# Editing a helical minibinder against an Escherichia coli gp53-like domain

The site on this gp53-like domain-containing protein from Escherichia coli poses a mixed chemical problem. Its strands display greasy side chains that favor burial, while its loops and exposed backbone carry polar groups that need partners once water is displaced. A binder has to accommodate both.

Target sequence: MTKSFADIKNLNPQKVRFGGTMQPLVTGDSIAYVPIGAQTLIIQIGAVPYFAASSFVKTFNVPFPNALLLGLGSWDAQPGTTVNVGGYAKESMTLFKTGSPASNSCHWIAIGY

Starting binder, a 63-residue minibinder: MSEEEQDRIADEVEREIERRAPGASPLLRAIVIAAVIVLEPATGSPRIVRNFLDQMFESFKRQ

Predicted structure:
Amino acid sequence: MTKSFADIKNLNPQKVRFGGTMQPLVTGDSIAYVPIGAQTLIIQIGAVPYFAASSFVKTFNVPFPNALLLGLGSWDAQPGTTVNVGGYAKESMTLFKTGSPASNSCHWIAIGY
Amino acid sequence: MSEEEQDRIADEVEREIERRAPGASPLLRAIVIAAVIVLEPATGSPRIVRNFLDQMFESFKRQ
């Protein structure tokens, strides 16, 4: 349990703001640093090309210093298809494809600190 | 994105949280709001943002 982030004093969700834009990373992924109280939430996003294997290990361009809190994935333009996310680590997560998505990209988001 | 748009997003997301997950902690609410604020301009796709929002709510049910 990440007690330090969960113990943010005076957290008001309605005061969460992002004063900039996502910063591009060298590989085409993007990252944002969002202040939440005295802590900083880190959000990374990107897309991976279609992969034939049943899973793909997404290595983050910027490893989370403390923990990955939530990883999500979605196949582009393929309603009813899903991506399960597991293998939560500071430096990576695993995208598990389900069903038979077309040769579209898999969009992902990783949220941590 | 302007602070006015972010105010609108925060209100909209909070209403959705109250409808779908009214017991969500302040931390989870902050995470969802932050994610939508970041994702809307980054993706340019309401469909992608909605899909991720739905997945966040499904993830909360499993906790």

The structures and binding effects described here, however plausible, are computed predictions and have not been measured.

Initially, binder helix 2 lies across a hydrophobic surface that includes target V34, I36, L41 and I43. Helix 3 sets F52 against target L72–S74 and H107–I109, and helix 1 supplies a salt bridge from D7 to target R17. Each design adds edits to the reference, meaning the best binder so far, and is compared with it. All edits are to the binder.

## Helix 2 and the margins of the site

When introduced into the starting binder, A30S is predicted to have essentially no effect on binding. Alanine at this helix 2 position touches target L11, P13 and I36, whereas serine retains only I36, and its hydroxyl finds no hydrogen bond partner on the target. A new contact between binder I48 and target H107 may offset the losses. The reference stays unchanged.

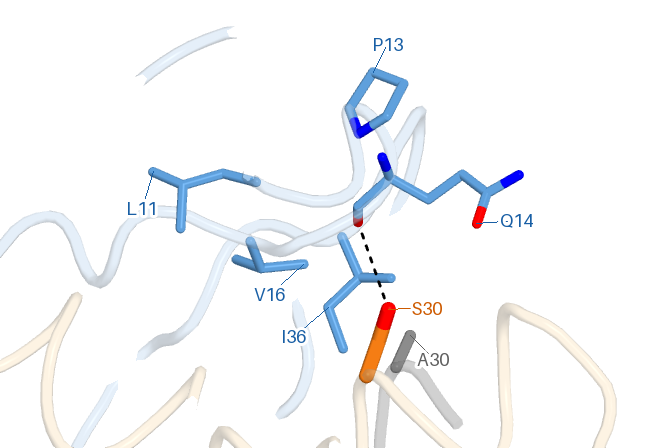
A30S beside target L11, P13, Q14, V16 and I36, with the old side chain gray, the new one orange and target residues blue. Only one of the repeated predictions is pictured each time, with dashes for its possible hydrogen bonds; the text follows the consensus of the predictions, so the two can differ.

The A42G/S59V variant is expected to leave the binder better able to bind the target. In helix 3, serine 59 only grazes target L70, while valine settles against it, a sensible pairing of nonpolar groups. At the end of helix 2, glycine gives up alanine's contact with target M22 and merely brushes I45. This design cannot apportion the gain between the edits, and both enter the reference.

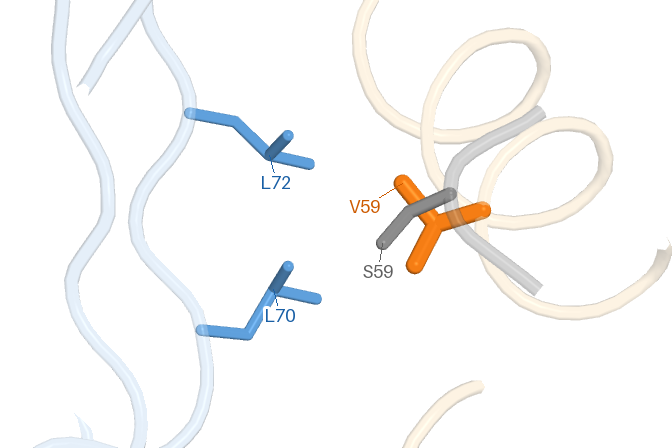
S59V with target L70 and L72.

With A30R, the modelled interface is likely better than that of the reference. Arginine keeps alanine's contact with target I36 and adds hydrogen bonds to target N12 and the backbone of Q14 and P35. Its long stem and terminal donors appear to suit a spot where greasy surface borders exposed backbone. The binder repositions, losing the salt bridge from its D7 to target R17 while its Q6 gains a hydrogen bond to the target V16 backbone. A30R is carried forward.

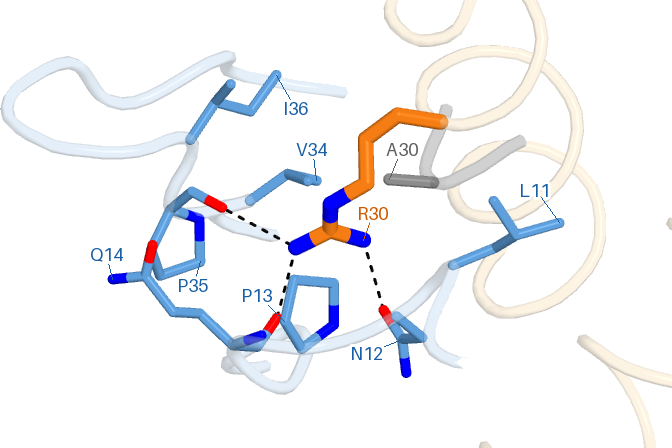
A30R among target L11, N12, P13, Q14, V34, P35 and I36.

## The contacts near target I45 and L70

G42P is evaluated next, and the computed call is strongly unfavorable. Glycine lies lightly along target M22–L25 and I45. Proline makes firmer contact with I45, but the binder moves, and its Q6 and I37 both lose target V16. The ring may crowd this close approach or restrict the backbone at the helix end. Glycine stays.

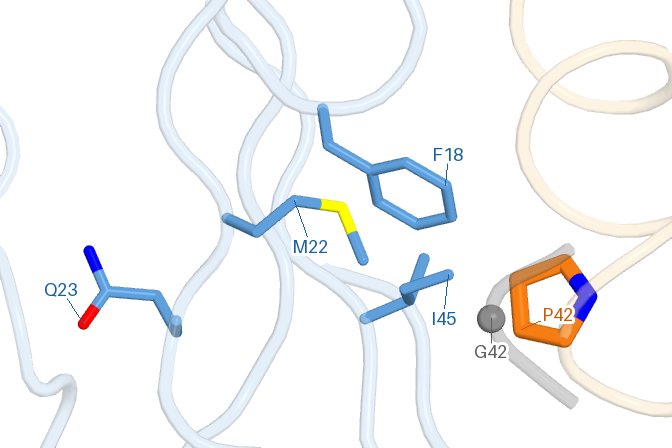
G42P with target F18, M22, Q23 and I45.

Introducing V59A sharply decreases the predicted affinity. Valine rests against target L70, which the shorter alanine scarcely reaches, and binder Q6 also loses contacts with target K15 and V16. This single edit supports a real contribution from valine in the earlier pair, probably through covering the leucine. V59 is retained.

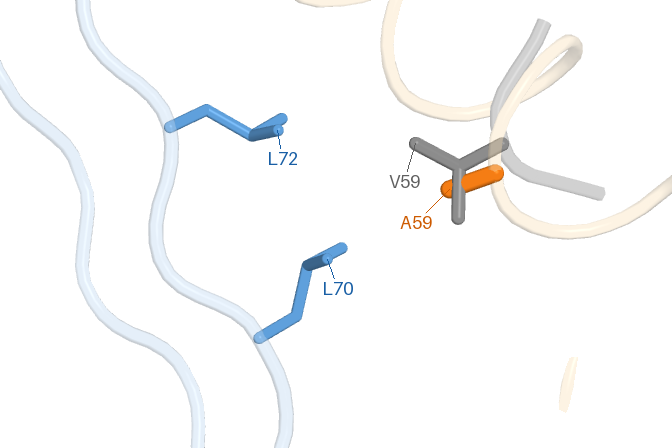
V59A with target L70 and L72.

Relative to the reference, G42W is predicted to bind much worse. Tryptophan replaces glycine's glancing contacts with firmer ones to target I45 and G46, yet the binder is displaced and helix 1 loses contacts with target K15 and V16. As with proline, added local contact accompanies a poorer result, suggesting that position 42 has little room for bulk. The edit is dropped.

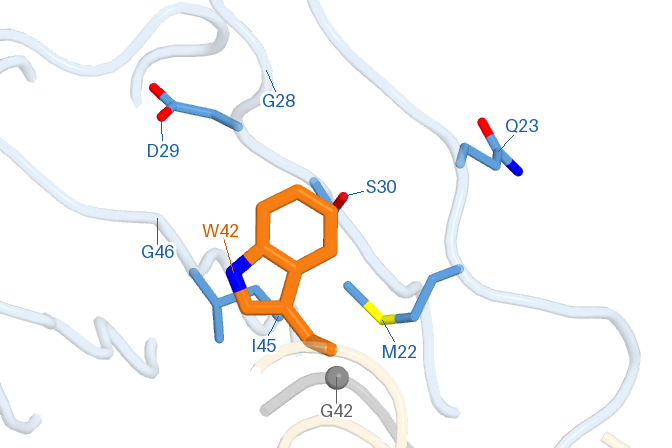
G42W with target M22, Q23, G28, D29, S30, I45 and G46.

## The polar contacts of helices 2 and 3

When introduced together, R30K and R47F are predicted to impair binding severely. Lysine keeps the positive charge but none of arginine's hydrogen bonds, and only skims target V16. In helix 3, phenylalanine 47 trades a faint contact with target D76 for contacts with A77 and P79, and the binder shifts. Lysine's single amino group may be unable to replace the branched guanidinium, although R47F could share the blame. Neither edit is kept.

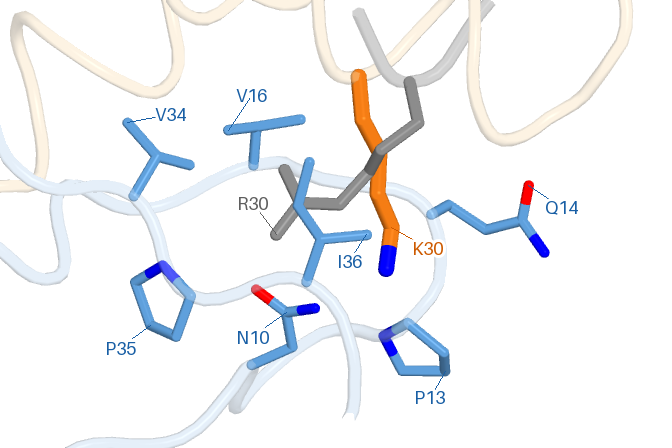
R30K with target N10, P13, Q14, V16, V34, P35 and I36.

The R30L/F52V variant is expected to be far less able to bind. No reliable placement on the target emerges, so new contacts cannot be described. Leucine cannot donate the side-chain hydrogen bonds of R30, and valine is presumably too small to cover target L72–S74 and H107–I109 as the F52 ring does. Either loss could be responsible, and the reference stands.

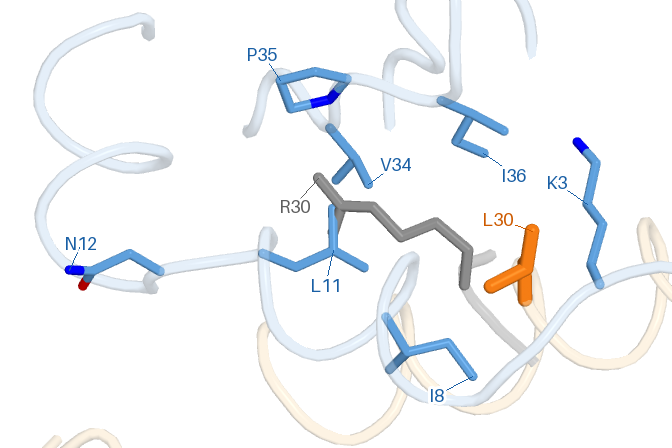
R30L with target K3, I8, L11, N12, V34, P35 and I36.

With N51G and Q55E, the predicted interface is likely much worse than that of the reference. Again the binding arrangement is uncertain. In the reference, helix 3 hydrogen bonds through N51 to target S74 and through Q55 to the target G73 backbone. Glycine removes one amide and may loosen the helix, while glutamate replaces the other with a charged group that normally cannot donate a hydrogen bond. The effects are not separable, and both edits are discarded.

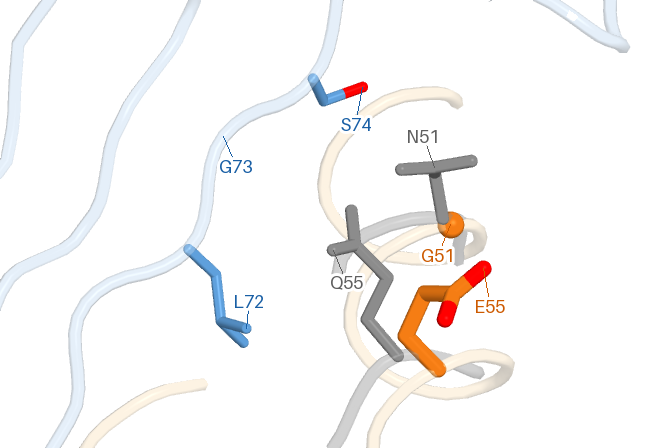
Q55E and N51G, with the variant laid onto the earlier design's pose, beside target L72, G73 and S74.

## Helix 2 and its neighbor, helix 1

P26Q and A34S, both in helix 2, are evaluated together, and the computed call is favorable. Proline 26 has no persistent target contact, and glutamine just reaches target Q14 and V16. Residue 34 moves from target V34 to F18. Helix 1 loses contacts with target K15 and V16, but its D7 and D11 now both form salt bridges with target R17. The gain may reflect this reseating, though neither edit can be credited alone. Both join the reference.

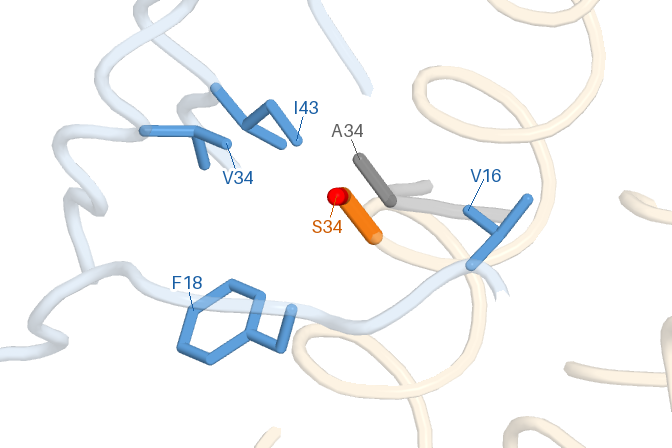
A34S with target V16, F18, V34 and I43.

Introducing L27A and V38A greatly decreases the expected affinity. Binder L27 lies against target I36, and V38 nestles among target F18, M22, A32, I43 and I45. The alanines keep only faint contacts, and the salt bridge from binder D11 disappears. Underfilling these hydrophobic sites is a plausible cause, with the share of each unknown. The reference is unchanged.

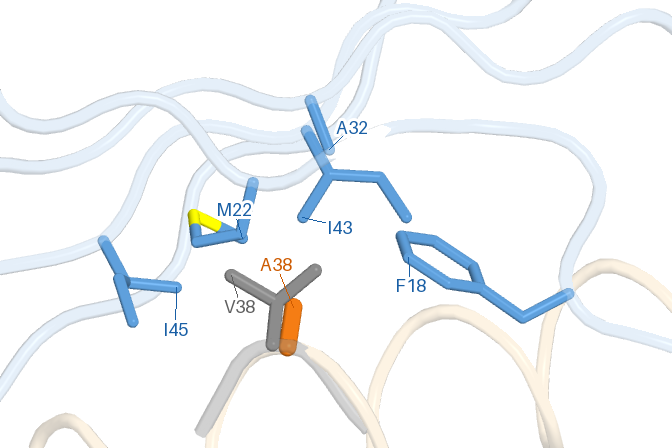
V38A with target F18, M22, A32, I43 and I45.

Relative to the reference, D7V/E14W is predicted to bind worse. In helix 1, valine 7 forfeits the salt bridge to target R17 and hardly meets that residue. Tryptophan 14 lies against target P13 and V16, where glutamate only brushed V16. The added nonpolar contact may fail to repay the lost charge pair, and neither edit is adopted.

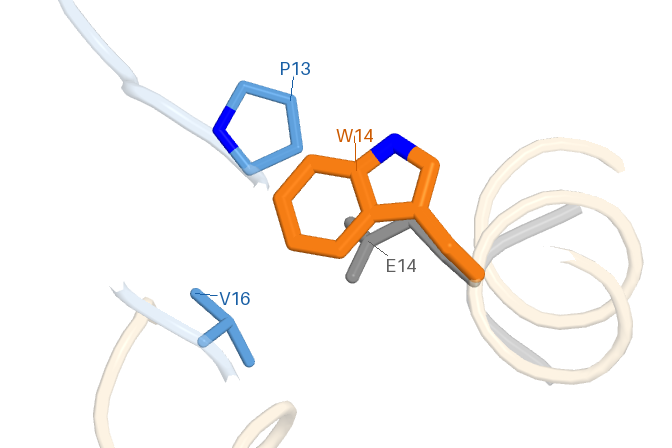
E14W with target P13 and V16.

When introduced alone, V38Y is predicted to impair binding severely. Tyrosine keeps target M22 and A32, reaches G20 and T21, and hydrogen bonds to the G20 backbone, but abandons F18, I43 and I45. Binder R30 and S34 also lose their interactions with target F18. The ring seems too large for the hollow that valine fills, so V38 stays.

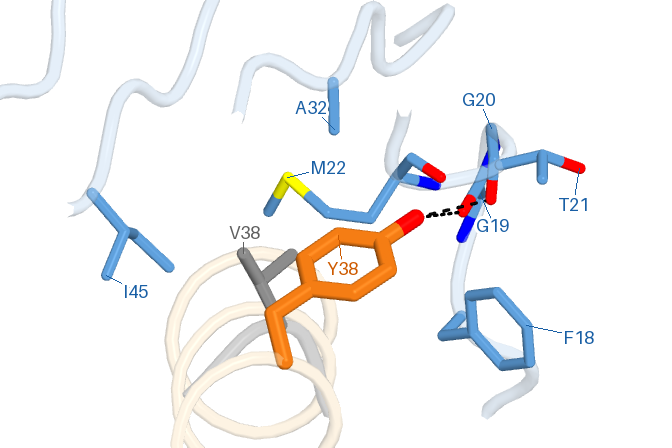
V38Y with target F18, G19, G20, T21, M22, A32 and I45.

The Q6R/R30E variant is expected to be much less able to bind. In the current reference, R30 touches target V16, V34 and I36 and hydrogen bonds to the backbone of R17, F18 and P35. Glutamate retains only I36, consistent with a carboxylate being a poor partner for backbone carbonyls. Arginine 6 in helix 1 touches target F18 more closely than glutamine does, but its own effect is unresolved. Both edits are rejected.

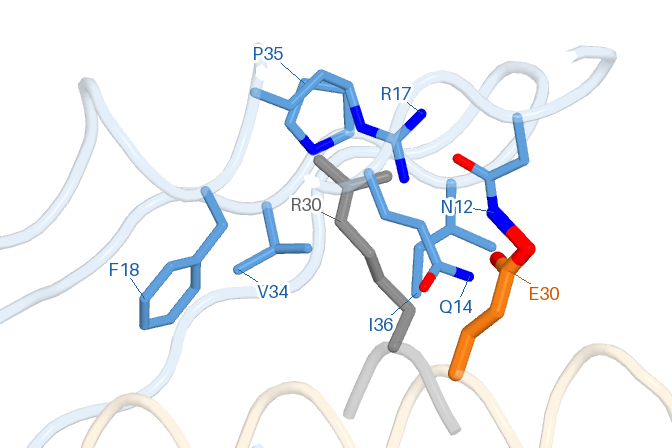
R30E with target N12, Q14, R17, F18, V34, P35 and I36.

With R30A and S34A, the modelled interface is likely far worse than that of the reference. Both restore starting residues, and the old contacts return: residue 30 meets target L11, P13 and I36, and residue 34 goes back from target F18 to V34. Arginine's backbone hydrogen bonds and the binder D11 salt bridge vanish. This agrees with the earlier predicted benefit of arginine but does not isolate serine's role. The reference is kept.

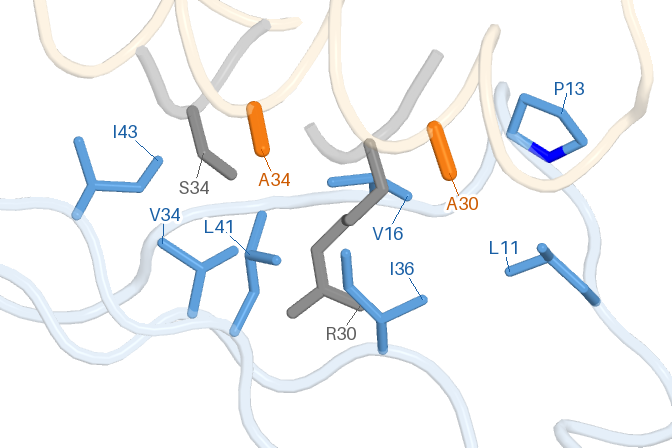
R30A and S34A with target L11, P13, V16, V34, I36, L41 and I43.

Q26S and I31L are evaluated as a pair, and the computed call is strongly unfavorable. Serine loses glutamine's light contacts with target Q14 and V16. Leucine keeps target I111 but loses L41, perhaps because it branches differently from isoleucine. The binder D11 salt bridge and the contact from binder F60 to target L70 also disappear. These modest local changes do not fully explain so large a drop, and neither edit is retained.

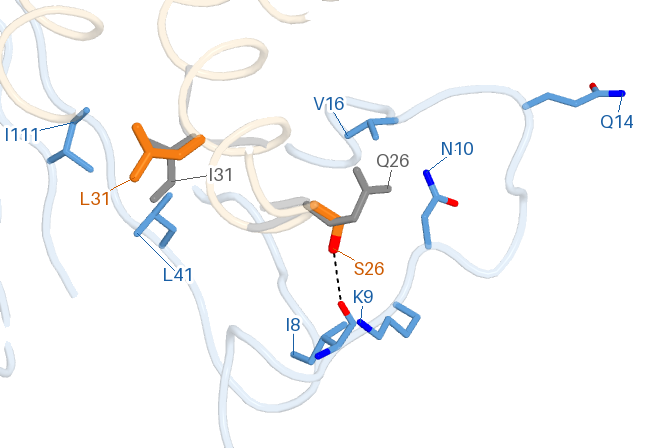
I31L and Q26S with target I8, K9, N10, Q14, V16, L41 and I111.

## The interface as a whole

The best design overall carries P26Q, A30R, A34S, A42G and S59V. It is predicted to bind far better than the starting binder, and its interface is modelled with confidence.

Final binder: MSEEEQDRIADEVEREIERRAPGASQLLRRIVISAVIVLEPGTGSPRIVRNFLDQMFEVFKRQ

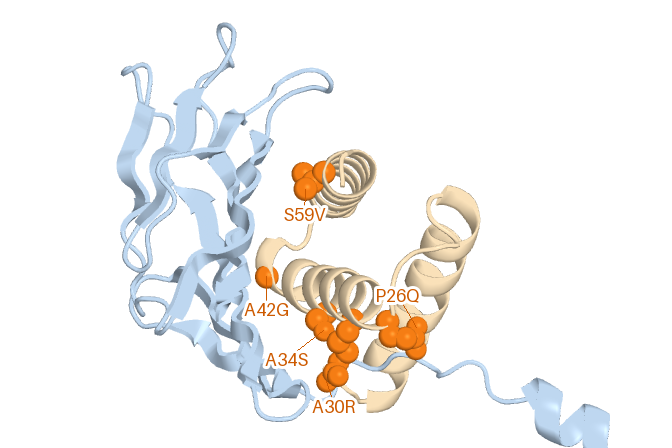
The whole final complex, with the target pale blue, the binder pale orange and side chains that differ from the start as orange spheres.

The predictions favor a closely fitted hydrophobic center. Binder position 38 suits a compact valine among target F18, M22, A32, I43 and I45, and position 59 suits valine over alanine against target L70. Binder L27 on target I36, I31 on target L41 and I111, and the aromatic F52 across the target strands complete this surface, although they were altered only in pairs.

Around that center, the models favor arginine at binder position 30 to combine nonpolar contact with backbone hydrogen bonds. With less direct evidence, they also favor amides at 51 and 55 facing target S74 and G73, acids at 7 and 11 facing target R17, and Q26 together with S34. Position 42 fares best in the glycine-bearing design. The changes to avoid are proline or tryptophan at 42, tyrosine at 38, trimming the hydrophobic contacts to alanine, and removing the hydrogen bond donors that face the target backbone.